Designing a minibinder against the cyclase DnrD

The target is DnrD, the aklanonic acid methyl ester cyclase of actinomycetes, and the sequence used may represent one domain of the protein.

Target sequence: MSTDNEIAVQRFYEALATGDTSLVDEALAPDWEAVPALRTGPGADGWKKSIEHLRGAFSGLTVTIADVVESGEMVAVRSVGRGIHVGELLGVEGTGREVEFRASDFHQVVDGRIVRTWHLEDYFGIATQIGLEFTRGA

The site includes the target's helical residues Y123, F124 and A127, the strand residues L120, E121 and E133 to R136, and loop residues including R39, L90 to V92, L132 and G137. All structures and effects described here are predictions, and none comes from a binding measurement.

Starting binder, 64 residues: MKRVRAIATYRDVNGEEQVEVVDGVVADGISNDDLRLIVLSFLGIDDPDAEFEFEVLSNVEPLR

Predicted structure:
Amino acid sequence: MSTDNEIAVQRFYEALATGDTSLVDEALAPDWEAVPALRTGPGADGWKKSIEHLRGAFSGLTVTIADVVESGEMVAVRSVGRGIHVGELLGVEGTGREVEFRASDFHQVVDGRIVRTWHLEDYFGIATQIGLEFTRGA
Amino acid sequence: MKRVRAIATYRDVNGEEQVEVVDGVVADGISNDDLRLIVLSFLGIDDPDAEFEFEVLSNVEPLR
Repeated sequence: MSTDNEIAVQRFYEALATGDTSLVDEALAPDWEAVPALRTGPGADGWKKSIEHLRGAFSGLTVTIADVVESGEMVAVRSVGRGIHVGELLGVEGTGREVEFRASDFHQVVDGRIVRTWHLEDYFGIATQIGLEFTRGA
Repeated sequence: MKRVRAIATYRDVNGEEQVEVVDGVVADGISNDDLRLIVLSFLGIDDPDAEFEFEVLSNVEPLR
């Protein structure tokens, strides 16, 4: 694995895991693009706001990089977060439940900085763990 | 809590239009943006132009 690519990707998740959002500025290119666009706004500031929200929603938050695959400029990551649901998430105030949230990311890394991230989050899994219910084909 | 219906209209991997219905029991204050994310996740939709219609069906007494 490329050391520069690994460092940028590690800092991306470390910022969430530790709350040290200065690591976001080290990990992301100035014109970084999230796909889909973050609800918290574009760029590094958007990711920092997302981190703040997630860390407020969870007590004892841990983030594990479960798998990493690198090919050229692309770094694919499977990650698992865990914490106790203590603050607002998906419209639900803290339930005290233990929550596991899973994500897959494809990061495009250029010159040691992430320029684009395709993000897939298991929002349905999160929703059911905090008490929301859904059925298909009503 | 409230019971809601989401009607998703999207294009599948073959480019064909699909319409799916999802019912949910959700927090009263949930945003449509959050509902969209959950329904996309639930149905496995990968269409950036997917359209959603949300309808409140009823209020639900808390069971938890």

The binder's second strand runs beside the target's, with binder V21, D23 and V25 making backbone hydrogen bonds to target G137, T135 and E133. Its first helix lies across target L90, Y123, F124 and F134. Each mutant is compared with the parent sequence, meaning the best design up to that point.

The first mutant changes V to N at position 26 and L to I at position 35, and the result is a large predicted loss. In the parent, binder V26 on the strand and L35 on the helix both rest against target F134. The mutant cannot be placed on the target with confidence, so its contacts are unknown. A polar amide and a differently branched side chain could each disturb the packing, and their effects cannot be separated here.

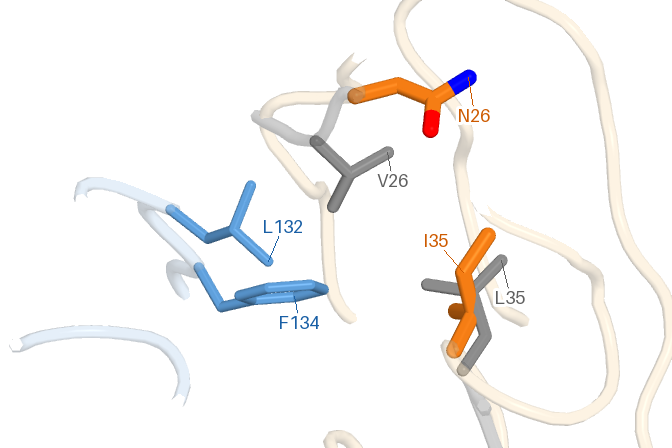
V to N at binder position 26 and L to I at 35 near target L132 and F134, with old side chains gray, new ones orange and target residues blue. These views use one predicted model apiece and draw its polar contacts as dashes; some don't hold up in repeat predictions, and the text doesn't count them.

Changing L to M at position 35 gives a predicted loss. The binder's leucine touches target F134, whereas methionine makes no lasting contact with the target. Both are hydrophobic, so the shape and greater flexibility of methionine are the likely difficulty.

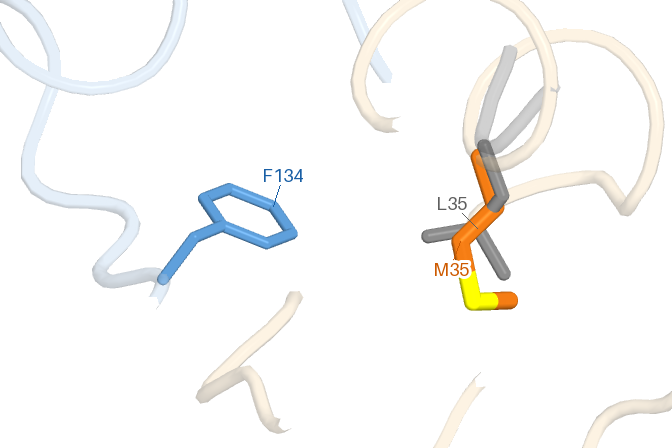
L to M at binder position 35, beside target F134.

S to P at position 31, in the loop before the binder's helix, is also a predicted loss. Serine grazes target R39, proline instead grazes target L90 and G91, and binder F42 picks up target F134. These contacts do not explain the loss, though proline may constrain the loop unfavorably.

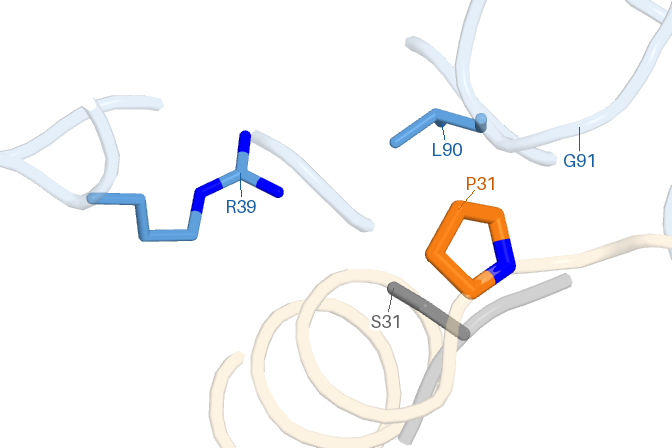
S to P at binder position 31, with target R39, L90 and G91.

With R to N at position 64, the prediction is essentially unchanged. This is the binder's terminal residue, and neither side chain holds a contact with the target. Binder A27 gains a contact with target V92, without evident benefit, and the parent is kept.

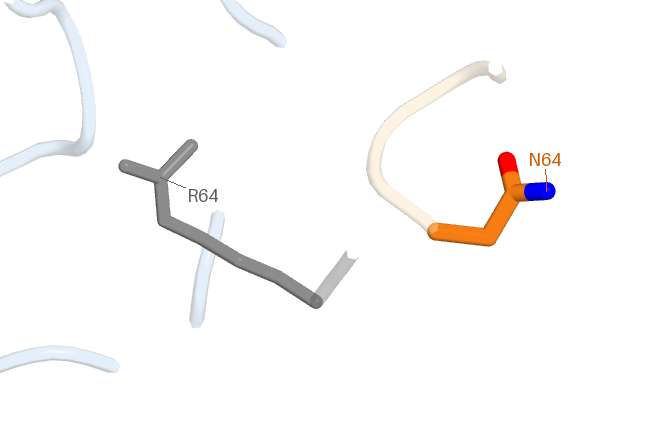
R to N at binder position 64, with the old binder laid onto the new pose and no target residue near enough to draw.

I to L at position 38 brings a large predicted loss. Binder I38 sits on the helix, in a hydrophobic patch formed by target L90, F124, A127 and F134. Leucine keeps most of these neighbors but exchanges F124 for Y123, and added contacts from binder V25 and F42 do not compensate. The side chains are isomers, which suggests that the patch is sensitive to where the chain branches.

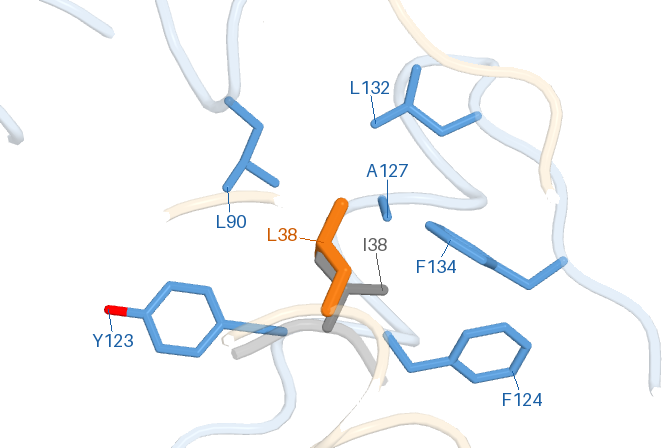
I to L at binder position 38, among target L90, Y123, F124, A127, L132 and F134.

F to D at position 42 leads to a predicted loss. The binder's phenylalanine, further along the helix, lies against target F124, T135 and R136. Aspartate still touches F124 and forms a salt bridge and a backbone hydrogen bond with R136, but loses T135. The new polar interactions apparently cannot replace the surface that the ring covers.

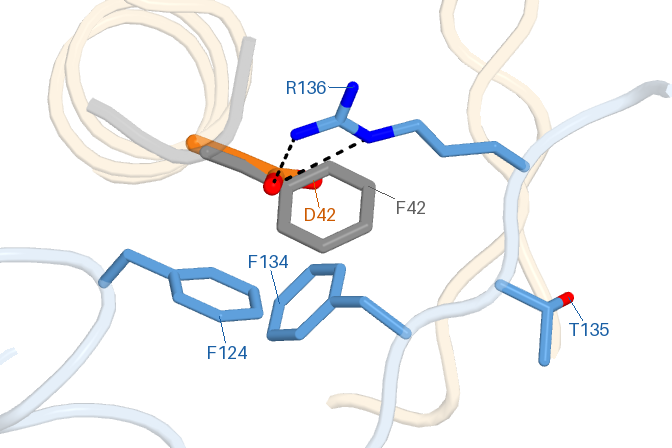
F to D at binder position 42, with target F124, F134, T135 and R136.

R to K at position 64 makes no appreciable difference to the prediction. Lysine stays clear of the target, as arginine does, and binder A27 again picks up target V92. Keeping or removing the positive charge at this end of the binder seems to matter little, and the starting binder remains the parent.

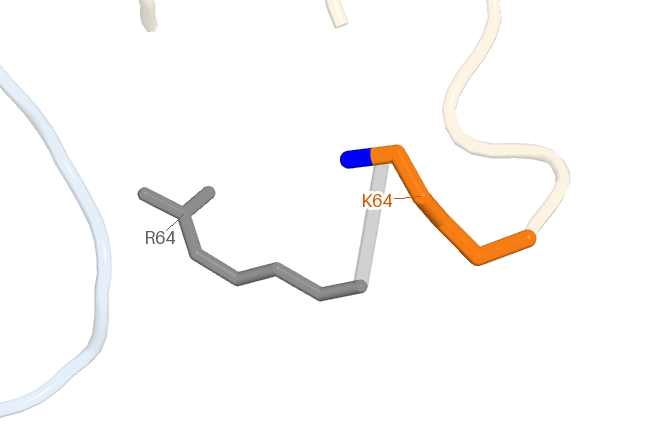
R to K at binder position 64, with the old binder superposed on the new pose and no target residue within drawing range.

Changing S to Q at position 41 produces a predicted gain. The binder's serine, on the helix, hydrogen bonds to the backbone of target Y123 and F124. Glutamine keeps those bonds and also reaches the backbone of target E121, while its packing narrows to Y123. The longer side chain, with an amide that both donates and accepts hydrogen bonds, probably suits this stretch of backbone better.

Elsewhere, binder V26, A27 and V39 gain contacts with target L132, V92 and F134, respectively. Binder D34 is no longer close to the like charge of target E88, and binder L37 loses target R39. Some of the gain may come from these adjustments. The mutant becomes the parent sequence, carrying Q41 forward.

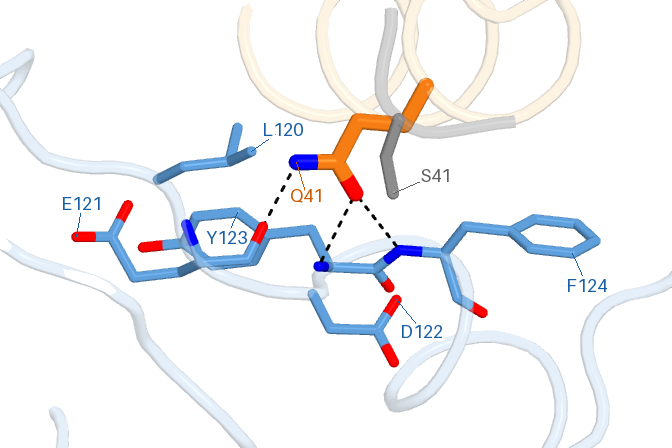
S to Q at binder position 41, beside target L120 to F124.

On this parent, F to E at position 42 causes a large predicted loss. Binder F42 now covers target F124, F134, T135 and R136, and glutamate retains only F124. Unlike aspartate, it forms no salt bridge with R136, and binder V21 and V39 also lose packing. Both acids fall short of phenylalanine, which points to a need for nonpolar bulk despite the neighboring arginine.

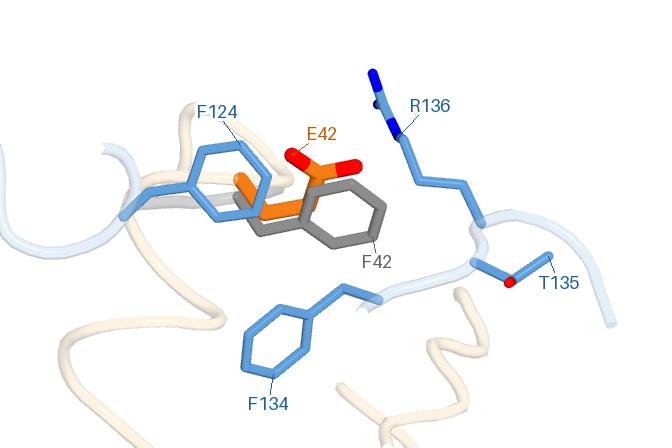
F to E at binder position 42, with target F124, F134, T135 and R136.

V to I at position 21 is neutral in the prediction, and the parent stays. Either residue on the binder's strand lies against target G137 and makes a backbone hydrogen bond with it. The extra carbon finds no new partner.

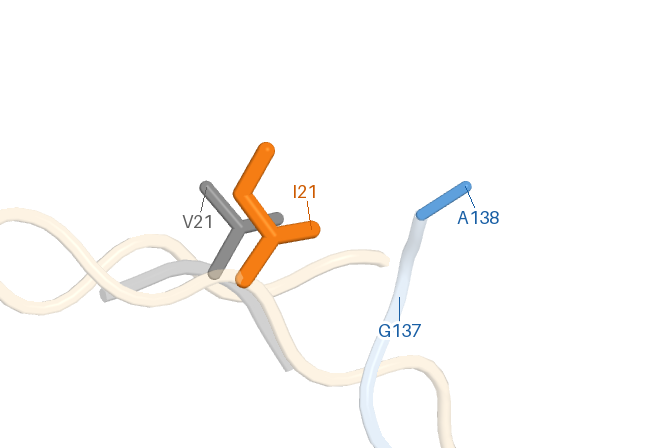
V to I at binder position 21, next to target G137 and A138.

Combining L to P at position 43 with L to M at position 63 gives a predicted loss. Binder L43, on the helix, leans on target R136, and proline replaces that packing with a backbone hydrogen bond to the same residue. Binder position 63 is away from the interface in both designs. Proline is the likelier cause, since it also tends to distort helices, but neither change is tested alone.

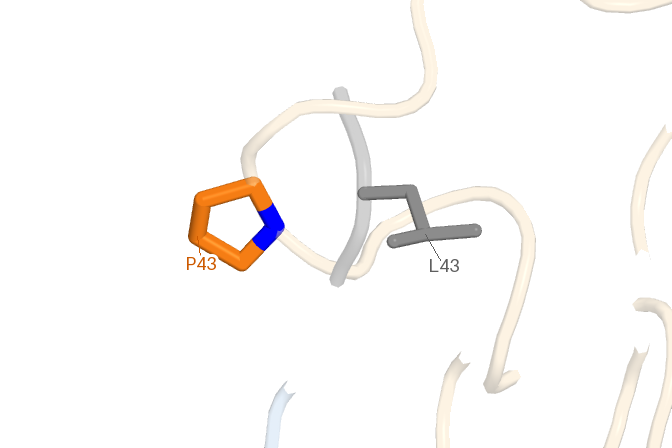
L to P at binder position 43, with the old binder laid onto the new pose and no target residue close enough to show.

V to A at position 26 results in a large predicted loss. Binder V26 spans target L132 and F134, while alanine reaches only L132. Binder L35 registers against F134 in this mutant, but that does not make up the difference. Valine probably contributes both by covering the aromatic ring and by favoring a strand conformation.

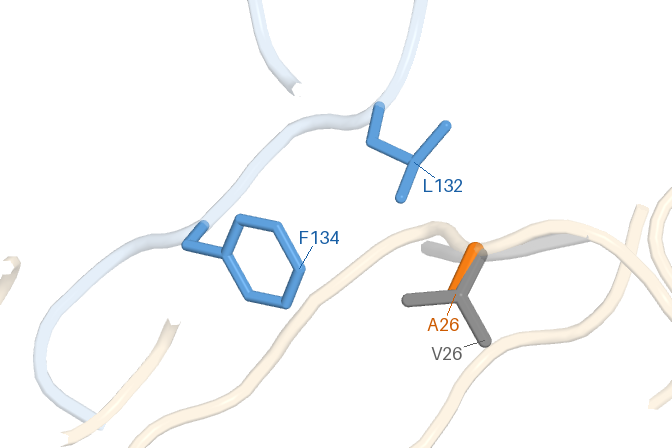
V to A at binder position 26, with target L132 and F134.

For I to P at position 38, the predicted loss is large. Proline keeps contact with target L90, Y123, A127 and F134 but, like leucine, misses F124. Binder V26 and A27 lose target F134 and G91, and binder D34 is again near target E88. The shared loss of F124 suggests that isoleucine's fit there matters, and proline may also bend the helix.

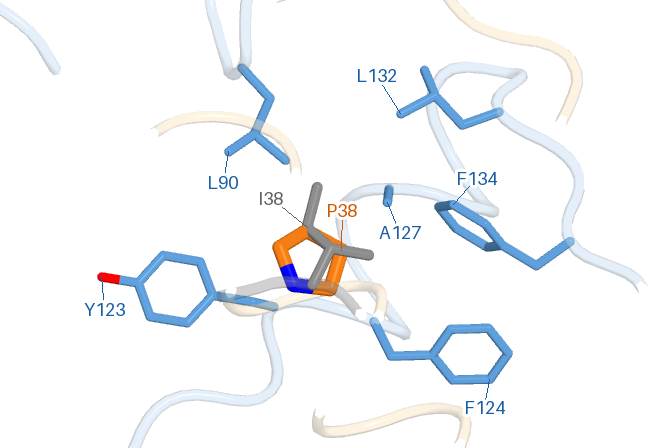
I to P at binder position 38, among target L90, Y123, F124, A127, L132 and F134.

The mutant with V to I at position 26 and L to W at position 37 shows a predicted loss. Binder I26 keeps target F134 but loses L132. On the binder's helix, L37 touches target Y123, and tryptophan extends to target P36 and R39 as well. The wider contact does not yield a better design, although either change could be responsible.

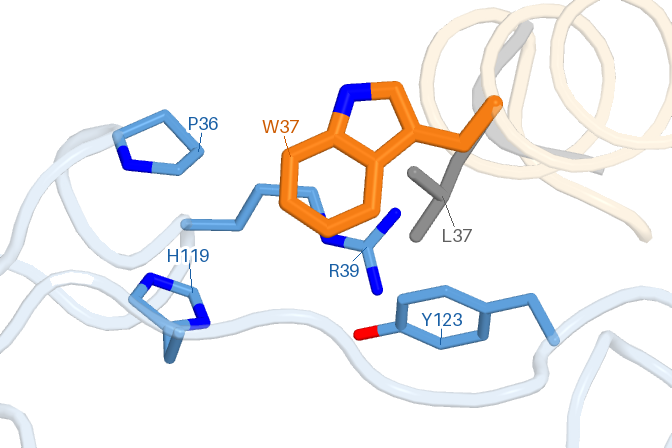
L to W at binder position 37, with target P36, R39, H119 and Y123.

V to N at position 26, together with L to F at position 37, gives a large predicted loss. Binder F37 touches target Y123 just as leucine does, but N26 holds neither target L132 nor F134. Binder A27 also loses target G91 and V92, and binder V39 loses F134. Asparagine is not tested alone, but the pattern fits the alanine result, with this corner of the interface appearing to depend on valine.

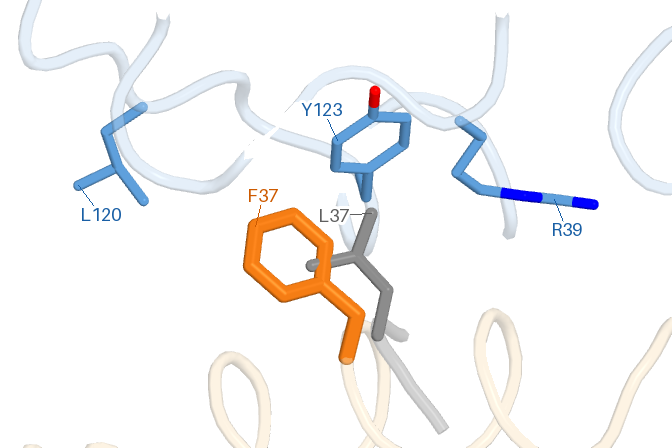
L to F at binder position 37, with target R39, L120 and Y123.

A large predicted loss follows from A to Q at position 27. Binder A27, in the loop after the strand, nestles against target G91 and V92. Glutamine keeps only V92, and binder I38 loses target L90. The longer, polar side chain probably prevents the two loops from approaching as closely.

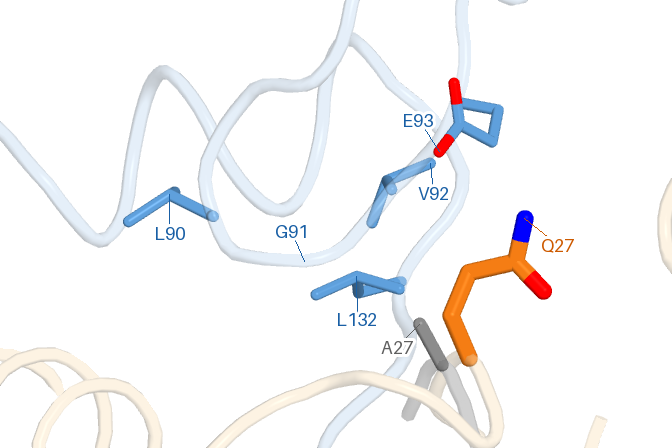
A to Q at binder position 27, with target L90 to E93 and L132.

G to S at position 24, paired with F to L at position 52, gives a predicted gain. Binder G24 only brushes target E133 and F134, whereas serine sits against F134, and binder L35 also contacts that ring. Serine adds a little surface and may steady the strand, being less flexible than glycine. Position 52, on the binder's third strand, has no stable target contact with either residue, though it could affect the fold. The gain belongs to the pair, and both changes enter the parent sequence.

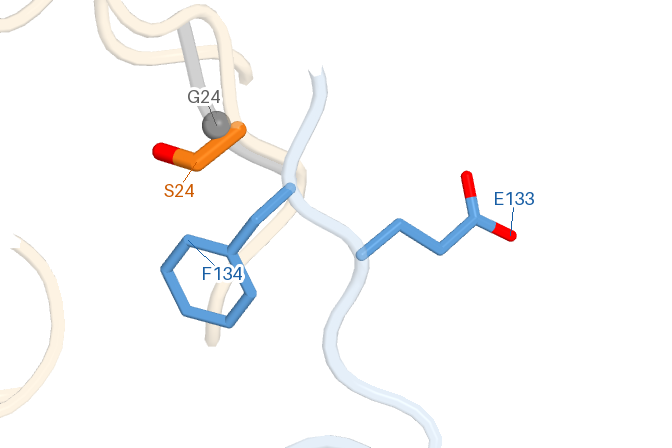
G to S at binder position 24, beside target E133 and F134.

V to A at position 21 with D to E at position 34 is a predicted loss. Binder A21 keeps the backbone hydrogen bond to target G137 but loses the packing that valine and isoleucine provide. On the binder's helix, E34 preserves aspartate's salt bridge to target R39 and its contact with L90. The lost packing is the more visible explanation, though the longer acid may contribute.

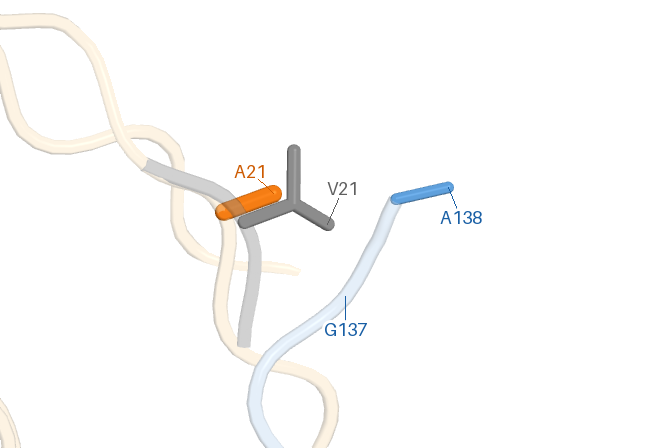
V to A at binder position 21, next to target G137 and A138.

The best design overall carries S to Q at position 41, G to S at position 24 and F to L at position 52. It shows a large predicted gain over the starting binder, and its interface is modelled with confidence.

Final binder: MKRVRAIATYRDVNGEEQVEVVDSVVADGISNDDLRLIVLQFLGIDDPDAELEFEVLSNVEPLR

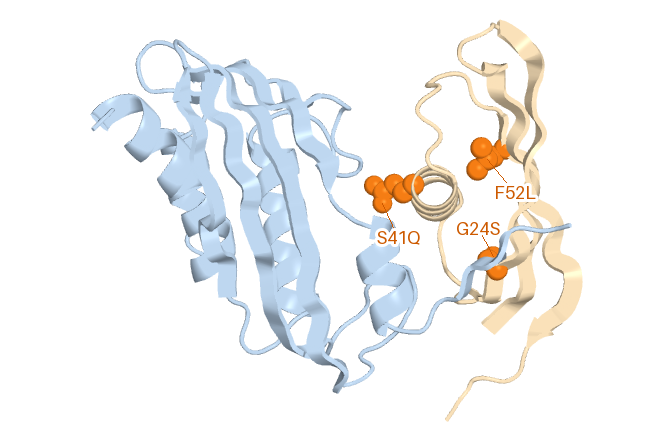
The final complex, with the target pale blue, the binder pale orange and side chains that differ from the start as orange spheres.

For this target, the predictions favor a binder strand that pairs with target E133 to G137, beside a helix covering the hydrophobic patch around target L90, F124 and F134. On the binder's strand they favor valine at 26 and valine or isoleucine at 21, with a small alanine at 27 in the following loop. On its helix they favor leucine at 35, isoleucine at 38, phenylalanine at 42 and glutamine at 41, whose amide reaches the target backbone. Binder S24 and L52 are supported only as a pair. Salt bridges from binder E20 to target R136 and from binder D34 to target R39 are present at both start and finish, though their value is not isolated, and binder position 64 tolerates both alternatives tried.

The predictions disfavor acids at binder position 42, a smaller side chain at 26, a long polar one at 27, proline at 31 or 38, and even the conservative replacements of methionine at 35 and leucine at 38. Asparagine or isoleucine at 26, aromatics at 37, proline at 43 and alanine at 21 appear only in paired changes with predicted losses, so the case against each is less certain.